Reading the interface of a minibinder against TusA

The starting design was a 93-residue minibinder that laid its second helix against a largely helical face of the sulfurtransferase TusA from Thermaceae, with a loop alongside. All structures and binding effects here were computed, and none was measured.

Target sequence: MANVPTPDAVLEATEAAGYEGAICATLTPLIRRRLDDLASGQVLEIRTDDQSARLDVPSWCRLSGNPLVATLEEGPLIRFLIRKK

Starting binder: SPFNSAAFYYFPEFSEEKVKKMDGPAAIDLIGMLLRSLEKMVKKGIFNEMFKHILEMLEFVLDQHKDRLPKKDYKKMKKRYLKLKKRYLKAIQ

On that helix, the binder's Met33 sat among the target's Thr28, Asp56, Ser59 and Trp60. Around it, the binder's Asp29, Arg36 and Lys40 formed salt bridges with the target's Arg62, Asp56 and Asp50, respectively. From the loop, the binder's Pro12 and Phe14 reached the target's Arg32 and Leu63. Each round mutated the running best, which at first was this design.

Round 1 changed arginine 36 to tryptophan. Besides its salt bridge, the arginine had rested against the target's Leu55. This variant was predicted to be a much weaker binder and was dropped. The complex could no longer be modelled with confidence, plausibly because a bulky, neutral ring could not replace the charge facing the target's Asp56.

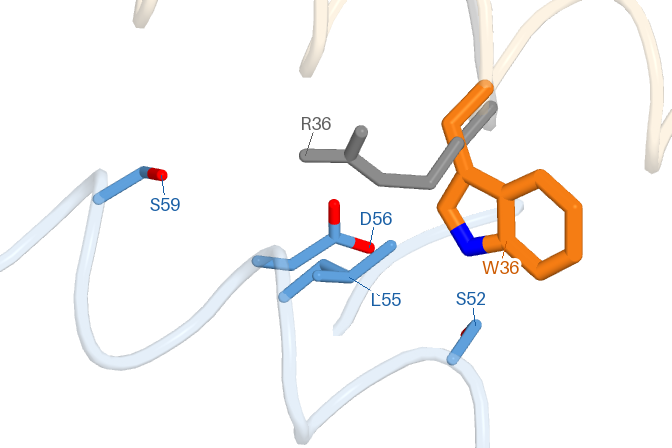
Arginine 36 to tryptophan near the target's Leu55 and Asp56, with the old side chain gray, the new one orange and target residues blue. The close-ups each come from a single predicted structure, whose polar contacts are dashed; the text follows the consensus of the predictions, so the two can differ.

Round 2 combined lysine 18 to alanine, in the first helix, with alanine 26 to phenylalanine, in the second. Both old residues had only grazed the target's Leu63. The predicted result was a large loss, and neither was kept. Phe26 reached the target's Arg62 and Leu63, while Ala18 made no lasting contact. The binder's Asp29 and Met33 both lost touch with the target's Ser59, so the ring may have nudged the helix aside, though the lysine's removal could also have mattered.

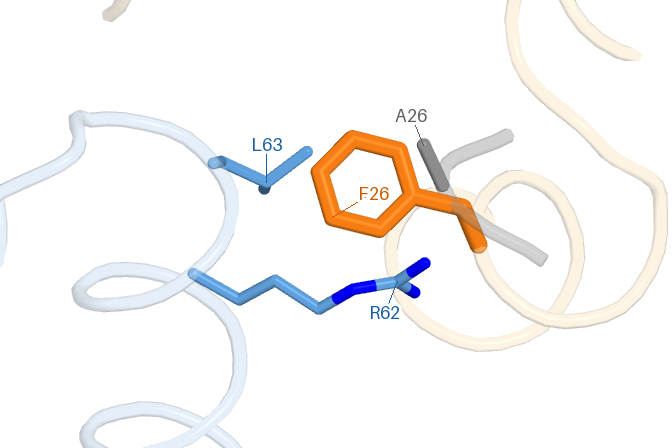
Alanine 26 to phenylalanine beside the target's Arg62 and Leu63.

Round 3 changed serine 37 to alanine and methionine 41 to leucine, both on the second helix. Each had brushed the target's Ala25, and the serine also its Thr26. Grafting in the pair improved the predicted grip, making this the running best. Both new side chains settled against the target's Ala25, and the binder's Lys44 now met the target's Ala22. Nonpolar, helix-friendly residues probably suited this patch of small side chains, though the credit could not be divided.

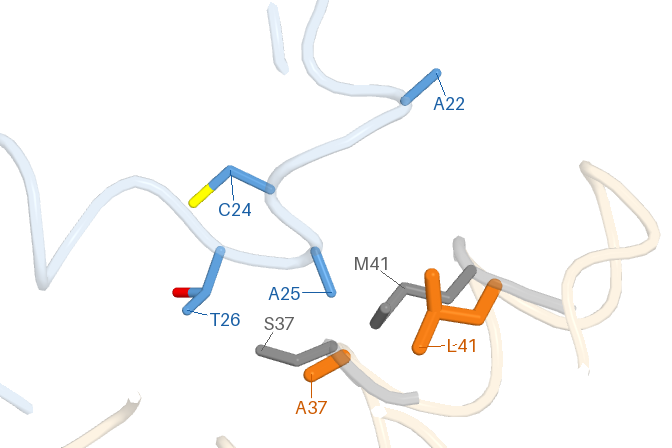
Serine 37 to alanine and methionine 41 to leucine, with the target's Ala22, Ala25 and Thr26.

Round 4 changed arginine 36 to phenylalanine, replacing the residue that touched the target's Leu55 and paired with its Asp56. Carrying this mutation, the binder was expected to attach far less firmly, so arginine stayed. The ring kept the leucine contact, but the salt bridge went, as did the hydrogen bond from the binder's Asp29 to the target's Ser59. Hydrophobic contact alone was apparently not enough here.

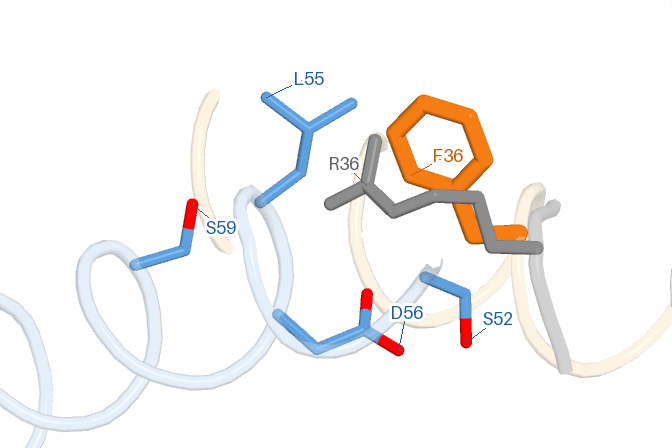
Arginine 36 to phenylalanine near the target's Leu55, Asp56 and Ser59.

Round 5 paired tyrosine 10 to histidine with methionine 33 to arginine. The loop tyrosine had skimmed the target's Pro29, while the methionine lay among its Thr28, Asp56, Ser59 and Trp60. With these, the binder was expected to bind much less tightly, and both were discarded. No reliable arrangement of the complex emerged. Pushing a long, charged side chain into the middle of the interface was the likelier cause, but the histidine was not tested separately.

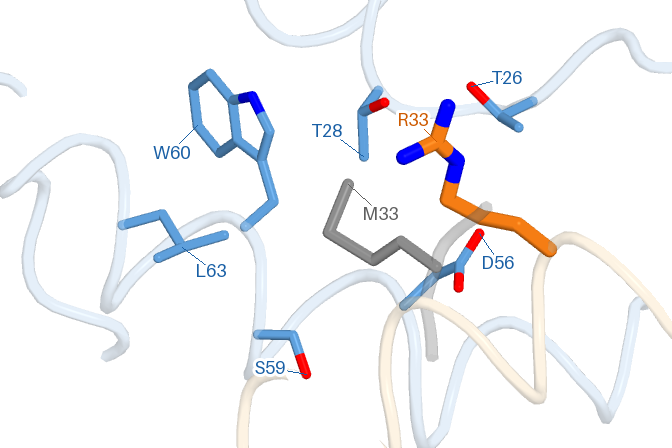
Methionine 33 to arginine among the target's Thr28, Asp56, Ser59 and Trp60.

Round 6 changed phenylalanine 14 to leucine and lysine 44 to phenylalanine. The loop phenylalanine had leaned on the target's Leu63, and the lysine, late in the second helix, on its Ala22. The variant came out as a far weaker predicted binder and was set aside. Phe44 found the target's Gly21, but Leu14 held no consistent contact, and the binder's Lys40 lost its hydrogen bond to the backbone of the target's Ala25. The smaller leucine may have fallen short of the surface, although the two effects were entangled.

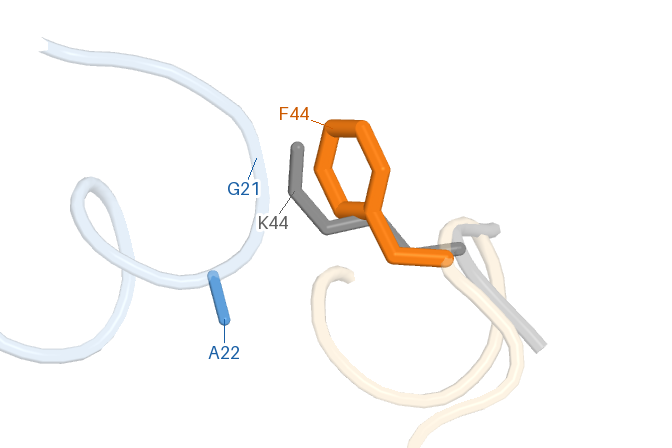
Lysine 44 to phenylalanine beside the target's Gly21 and Ala22.

Round 7 changed lysine 40 to glutamine. The lysine had formed a salt bridge with the target's Asp50 and hydrogen bonds with its Ser52 and Ala25 backbone. The computed call was a loss, and lysine was retained. Gln40 hydrogen-bonded to the target's Asp50 and Ser52, but the binder's Ala37 and Leu41 came away from the target's Ala25. This suggested that the lysine's charge and reach helped seat this stretch of helix.

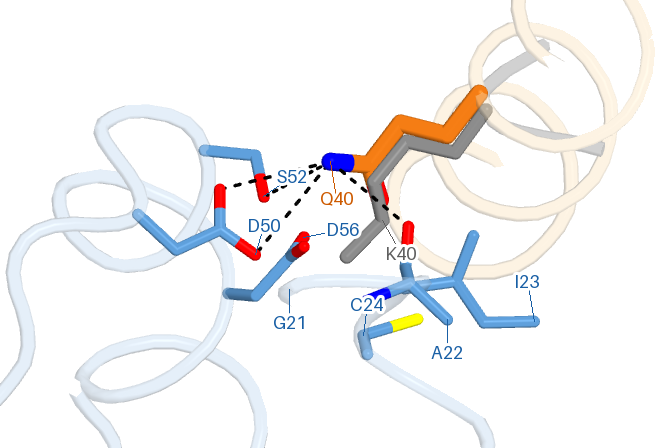
Lysine 40 to glutamine near the target's Cys24, Asp50 and Ser52.

Round 8 combined alanine 37 to leucine with lysine 44 to arginine. The old residues had touched the target's Ala25 and Ala22, respectively. Adding the pair loosened the predicted grip, so neither carried forward. Arg44 kept the lysine's contact, whereas Leu37 shifted to the target's Thr26, and the binder's Met33 lost the target's Asp56 and Ser59. The larger residue at 37 may have propped the helix away from the surface.

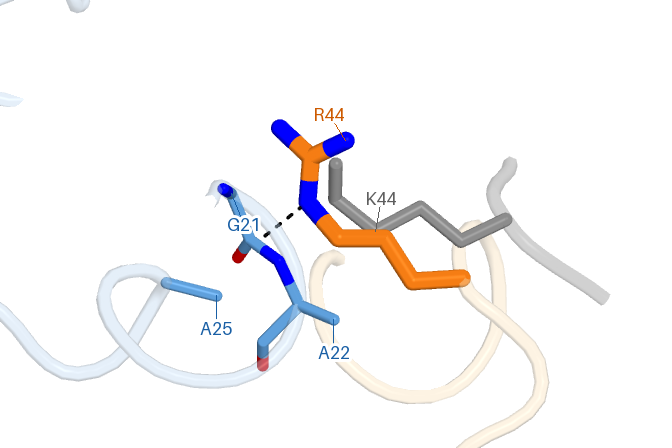
Lysine 44 to arginine near the target's Gly21, Ala22 and Ala25.

Round 9 changed methionine 33 to isoleucine, at the spot bordered by the target's Thr28, Asp56, Ser59 and Trp60. Carrying it, the binder was predicted to attach more firmly, and it became the running best. Ile33 gave up the threonine contact and kept the others. No added contact explained the gain, but a compact, branched side chain may have fitted with less loss of freedom than a flexible methionine.

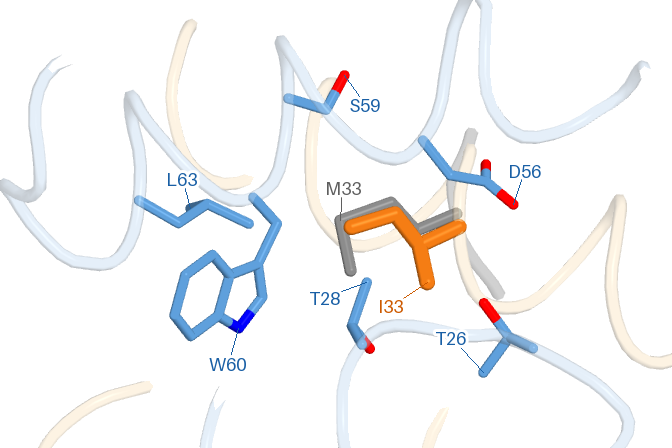
Methionine 33 to isoleucine with the target's Thr28, Asp56, Ser59 and Trp60.

Round 10 changed phenylalanine 14 to isoleucine and arginine 36 to glutamine. The phenylalanine had touched the target's Leu63, and the arginine its Leu55 and Asp56. With both, the binder was expected to bind far less tightly, and they were dropped. Gln36 lay against the target's Leu55 and hydrogen-bonded to its Asp56 and Ser52 backbone, but offered no charge. Ile14, like leucine before it, had no stable contact. Either the missing salt bridge or the missing ring could have been responsible.

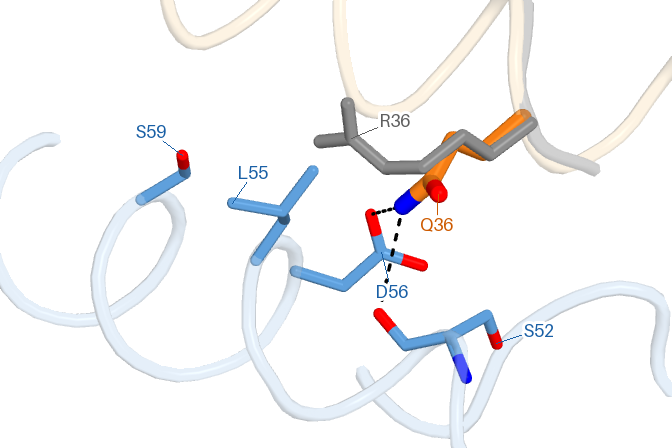
Arginine 36 to glutamine near the target's Ser52, Leu55 and Asp56.

Round 11 changed proline 12 to glutamate and glutamate 13 to threonine in the loop. By now the proline only grazed the target's Arg32, while the glutamate lay against that arginine and hydrogen-bonded to the target's Trp60. The variant was a weaker predicted binder and was not kept. Both new residues merely brushed the arginine, and the tryptophan bond disappeared. Moving the acid along by one position apparently did not replace its reach, and losing proline may also have loosened the loop.

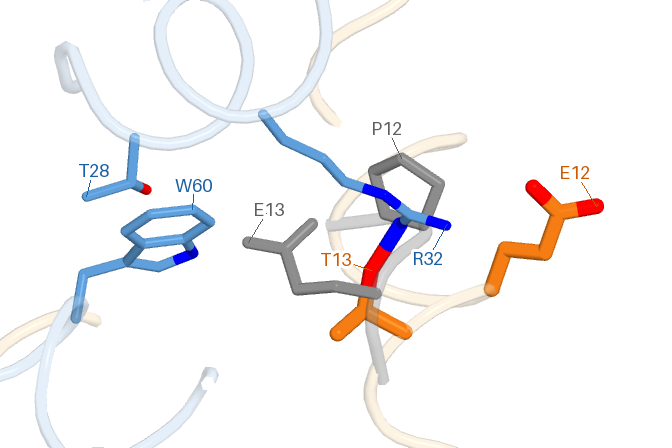
Proline 12 to glutamate and glutamate 13 to threonine, with the target's Arg32 and Trp60.

Round 12 paired glycine 24 to proline with lysine 44 to phenylalanine. The glycine, near the start of the second helix, had no regular target contact, and the lysine touched the target's Ala22. The predicted call was a gain, giving a new running best. Phe44 covered the target's Gly21 and Cys24, and the binder's Lys40 moved its backbone hydrogen bond from the target's Ala25 to Cys24. Pro24 stayed off the interface but may have stiffened the helix start. Neither mutation was isolated, though the result suggested that Phe14's removal had been the trouble in round 6.

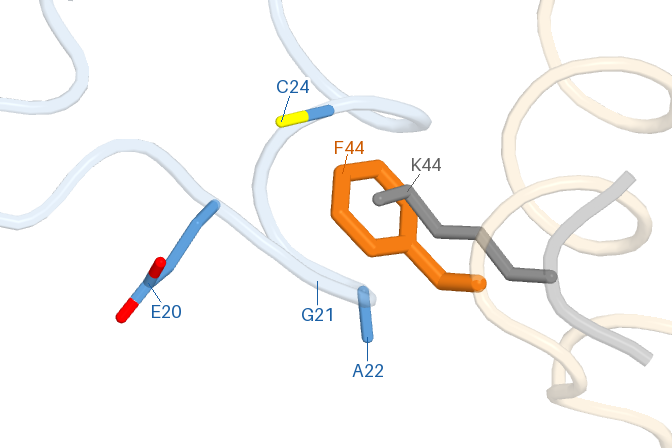
Lysine 44 to phenylalanine with the target's Gly21, Ala22 and Cys24.

Round 13 changed arginine 36 to glutamate. The arginine now lay along the target's Ser52, Leu55 and Asp56, with its salt bridge intact. This swap greatly loosened the modelled grip and was discarded. The binder could not be placed with any confidence, probably because an attraction to the target's Asp56 had become a repulsion.

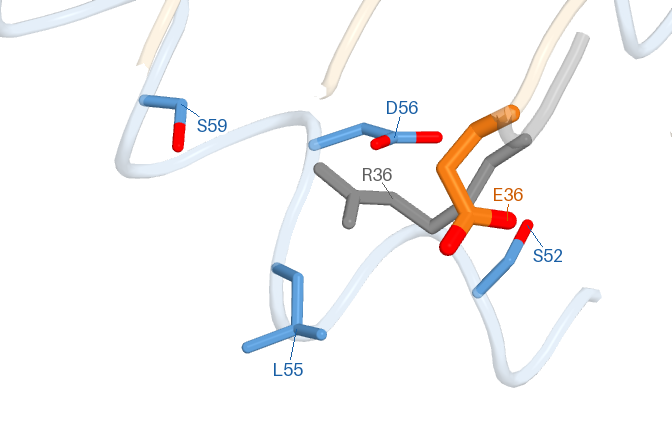
Arginine 36 to glutamate near the target's Ser52, Leu55 and Asp56.

Round 14 changed tyrosine 10 to tryptophan, at a loop position that skimmed the target's Thr26 and Pro29. Carrying it, the binder was expected to attach about as firmly, and tyrosine stayed. Trp10 made the same glancing contacts, so the larger ring seemed to find little more to hold at this edge.

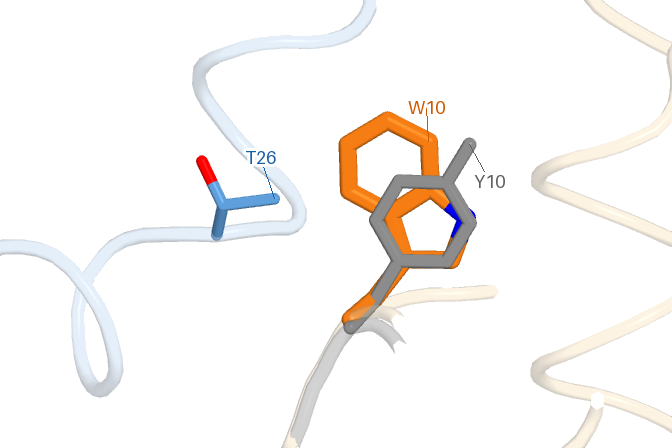
Tyrosine 10 to tryptophan beside the target's Thr26.

Round 15 changed leucine 30 to tryptophan. This second-helix leucine was by then only lightly touching the target's Leu63. With tryptophan, the binder was expected to bind less tightly, so leucine remained. Trp30 pressed against the target's Leu63, and the loop gained contacts. However, the binder's Arg36 fitted less closely against the target's Asp56, and the binder's Lys40 lost the target's Cys24. The bulk may have tilted the helix at the expense of these anchors.

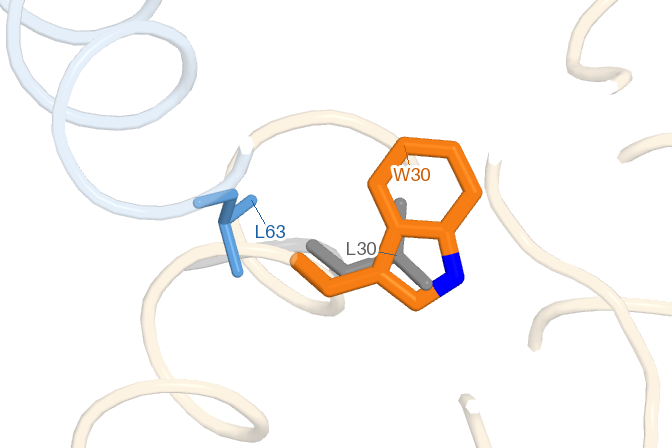
Leucine 30 to tryptophan beside the target's Leu63.

Round 16 changed isoleucine 33 to methionine, restoring the original residue where isoleucine touched the target's Asp56, Ser59 and Trp60. The variant was predicted to be a much weaker binder and was dropped. Of those partners, Met33 kept only the tryptophan, and farther along, the binder's Ala37, Phe44 and Ile46 lost the target's Ala25, Cys24 and Gly21, respectively. As in round 9, isoleucine appeared to seat the helix better.

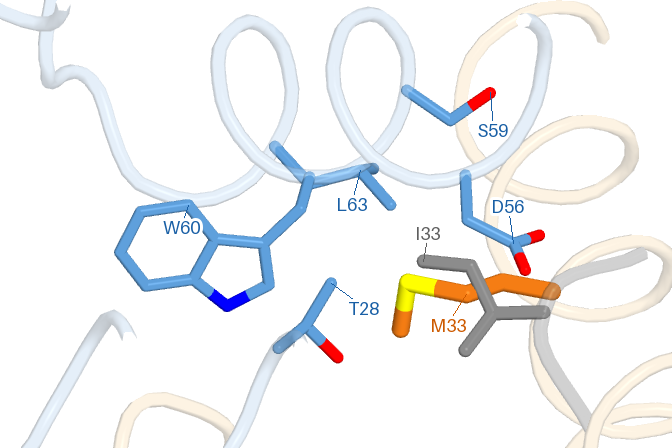
Isoleucine 33 to methionine among the target's Asp56, Ser59 and Trp60.

The overall best was the round 12 design, carrying Pro24, Ile33, Ala37, Leu41 and Phe44. It was predicted to bind far better than the start, with a confidently modelled interface.

Final binder: SPFNSAAFYYFPEFSEEKVKKMDPPAAIDLIGILLRALEKLVKFGIFNEMFKHILEMLEFVLDQHKDRLPKKDYKKMKKRYLKLKKRYLKAIQ

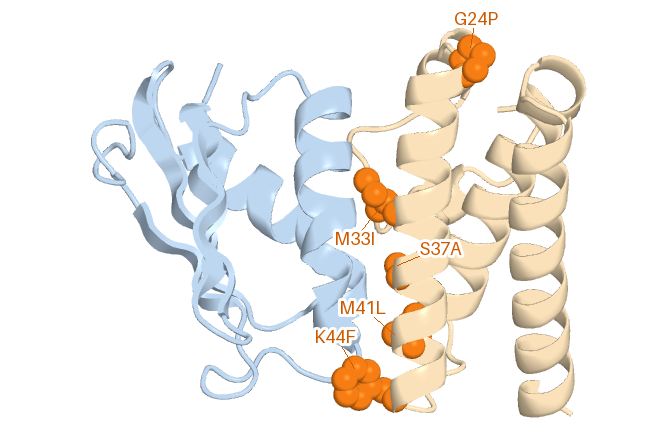
The final complex, with the target pale blue, the binder pale orange and side chains that differ from the start as orange spheres.

For this target, the predictions favor a helix with positive charges facing the target's Asp50 and Asp56. That means arginine at binder position 36, where aromatic and acidic replacements were very costly, and lysine at 40, where glutamine's hydrogen bonds fell short. They also favor compact, nonpolar isoleucine at 33, against the target's Ser59 and Trp60. The binder's Asp29 paired with the target's Arg62, but was never varied.

Over the target's Gly21 to Ala25 patch, the favored binder residues are a small alanine at 37, leucine at 41 and phenylalanine at 44, the last accompanied by proline at 24. In the loop, the predictions favor keeping Glu13 for the target's Arg32 and Trp60, and Phe14 for its Leu63. All of these preferences rest on paired mutations. Extra bulk at binder position 30 looks worth avoiding, as, less certainly, do bulk at 26 or 37 and a charge at 33, since a new local contact often came at the cost of contacts elsewhere along the helix.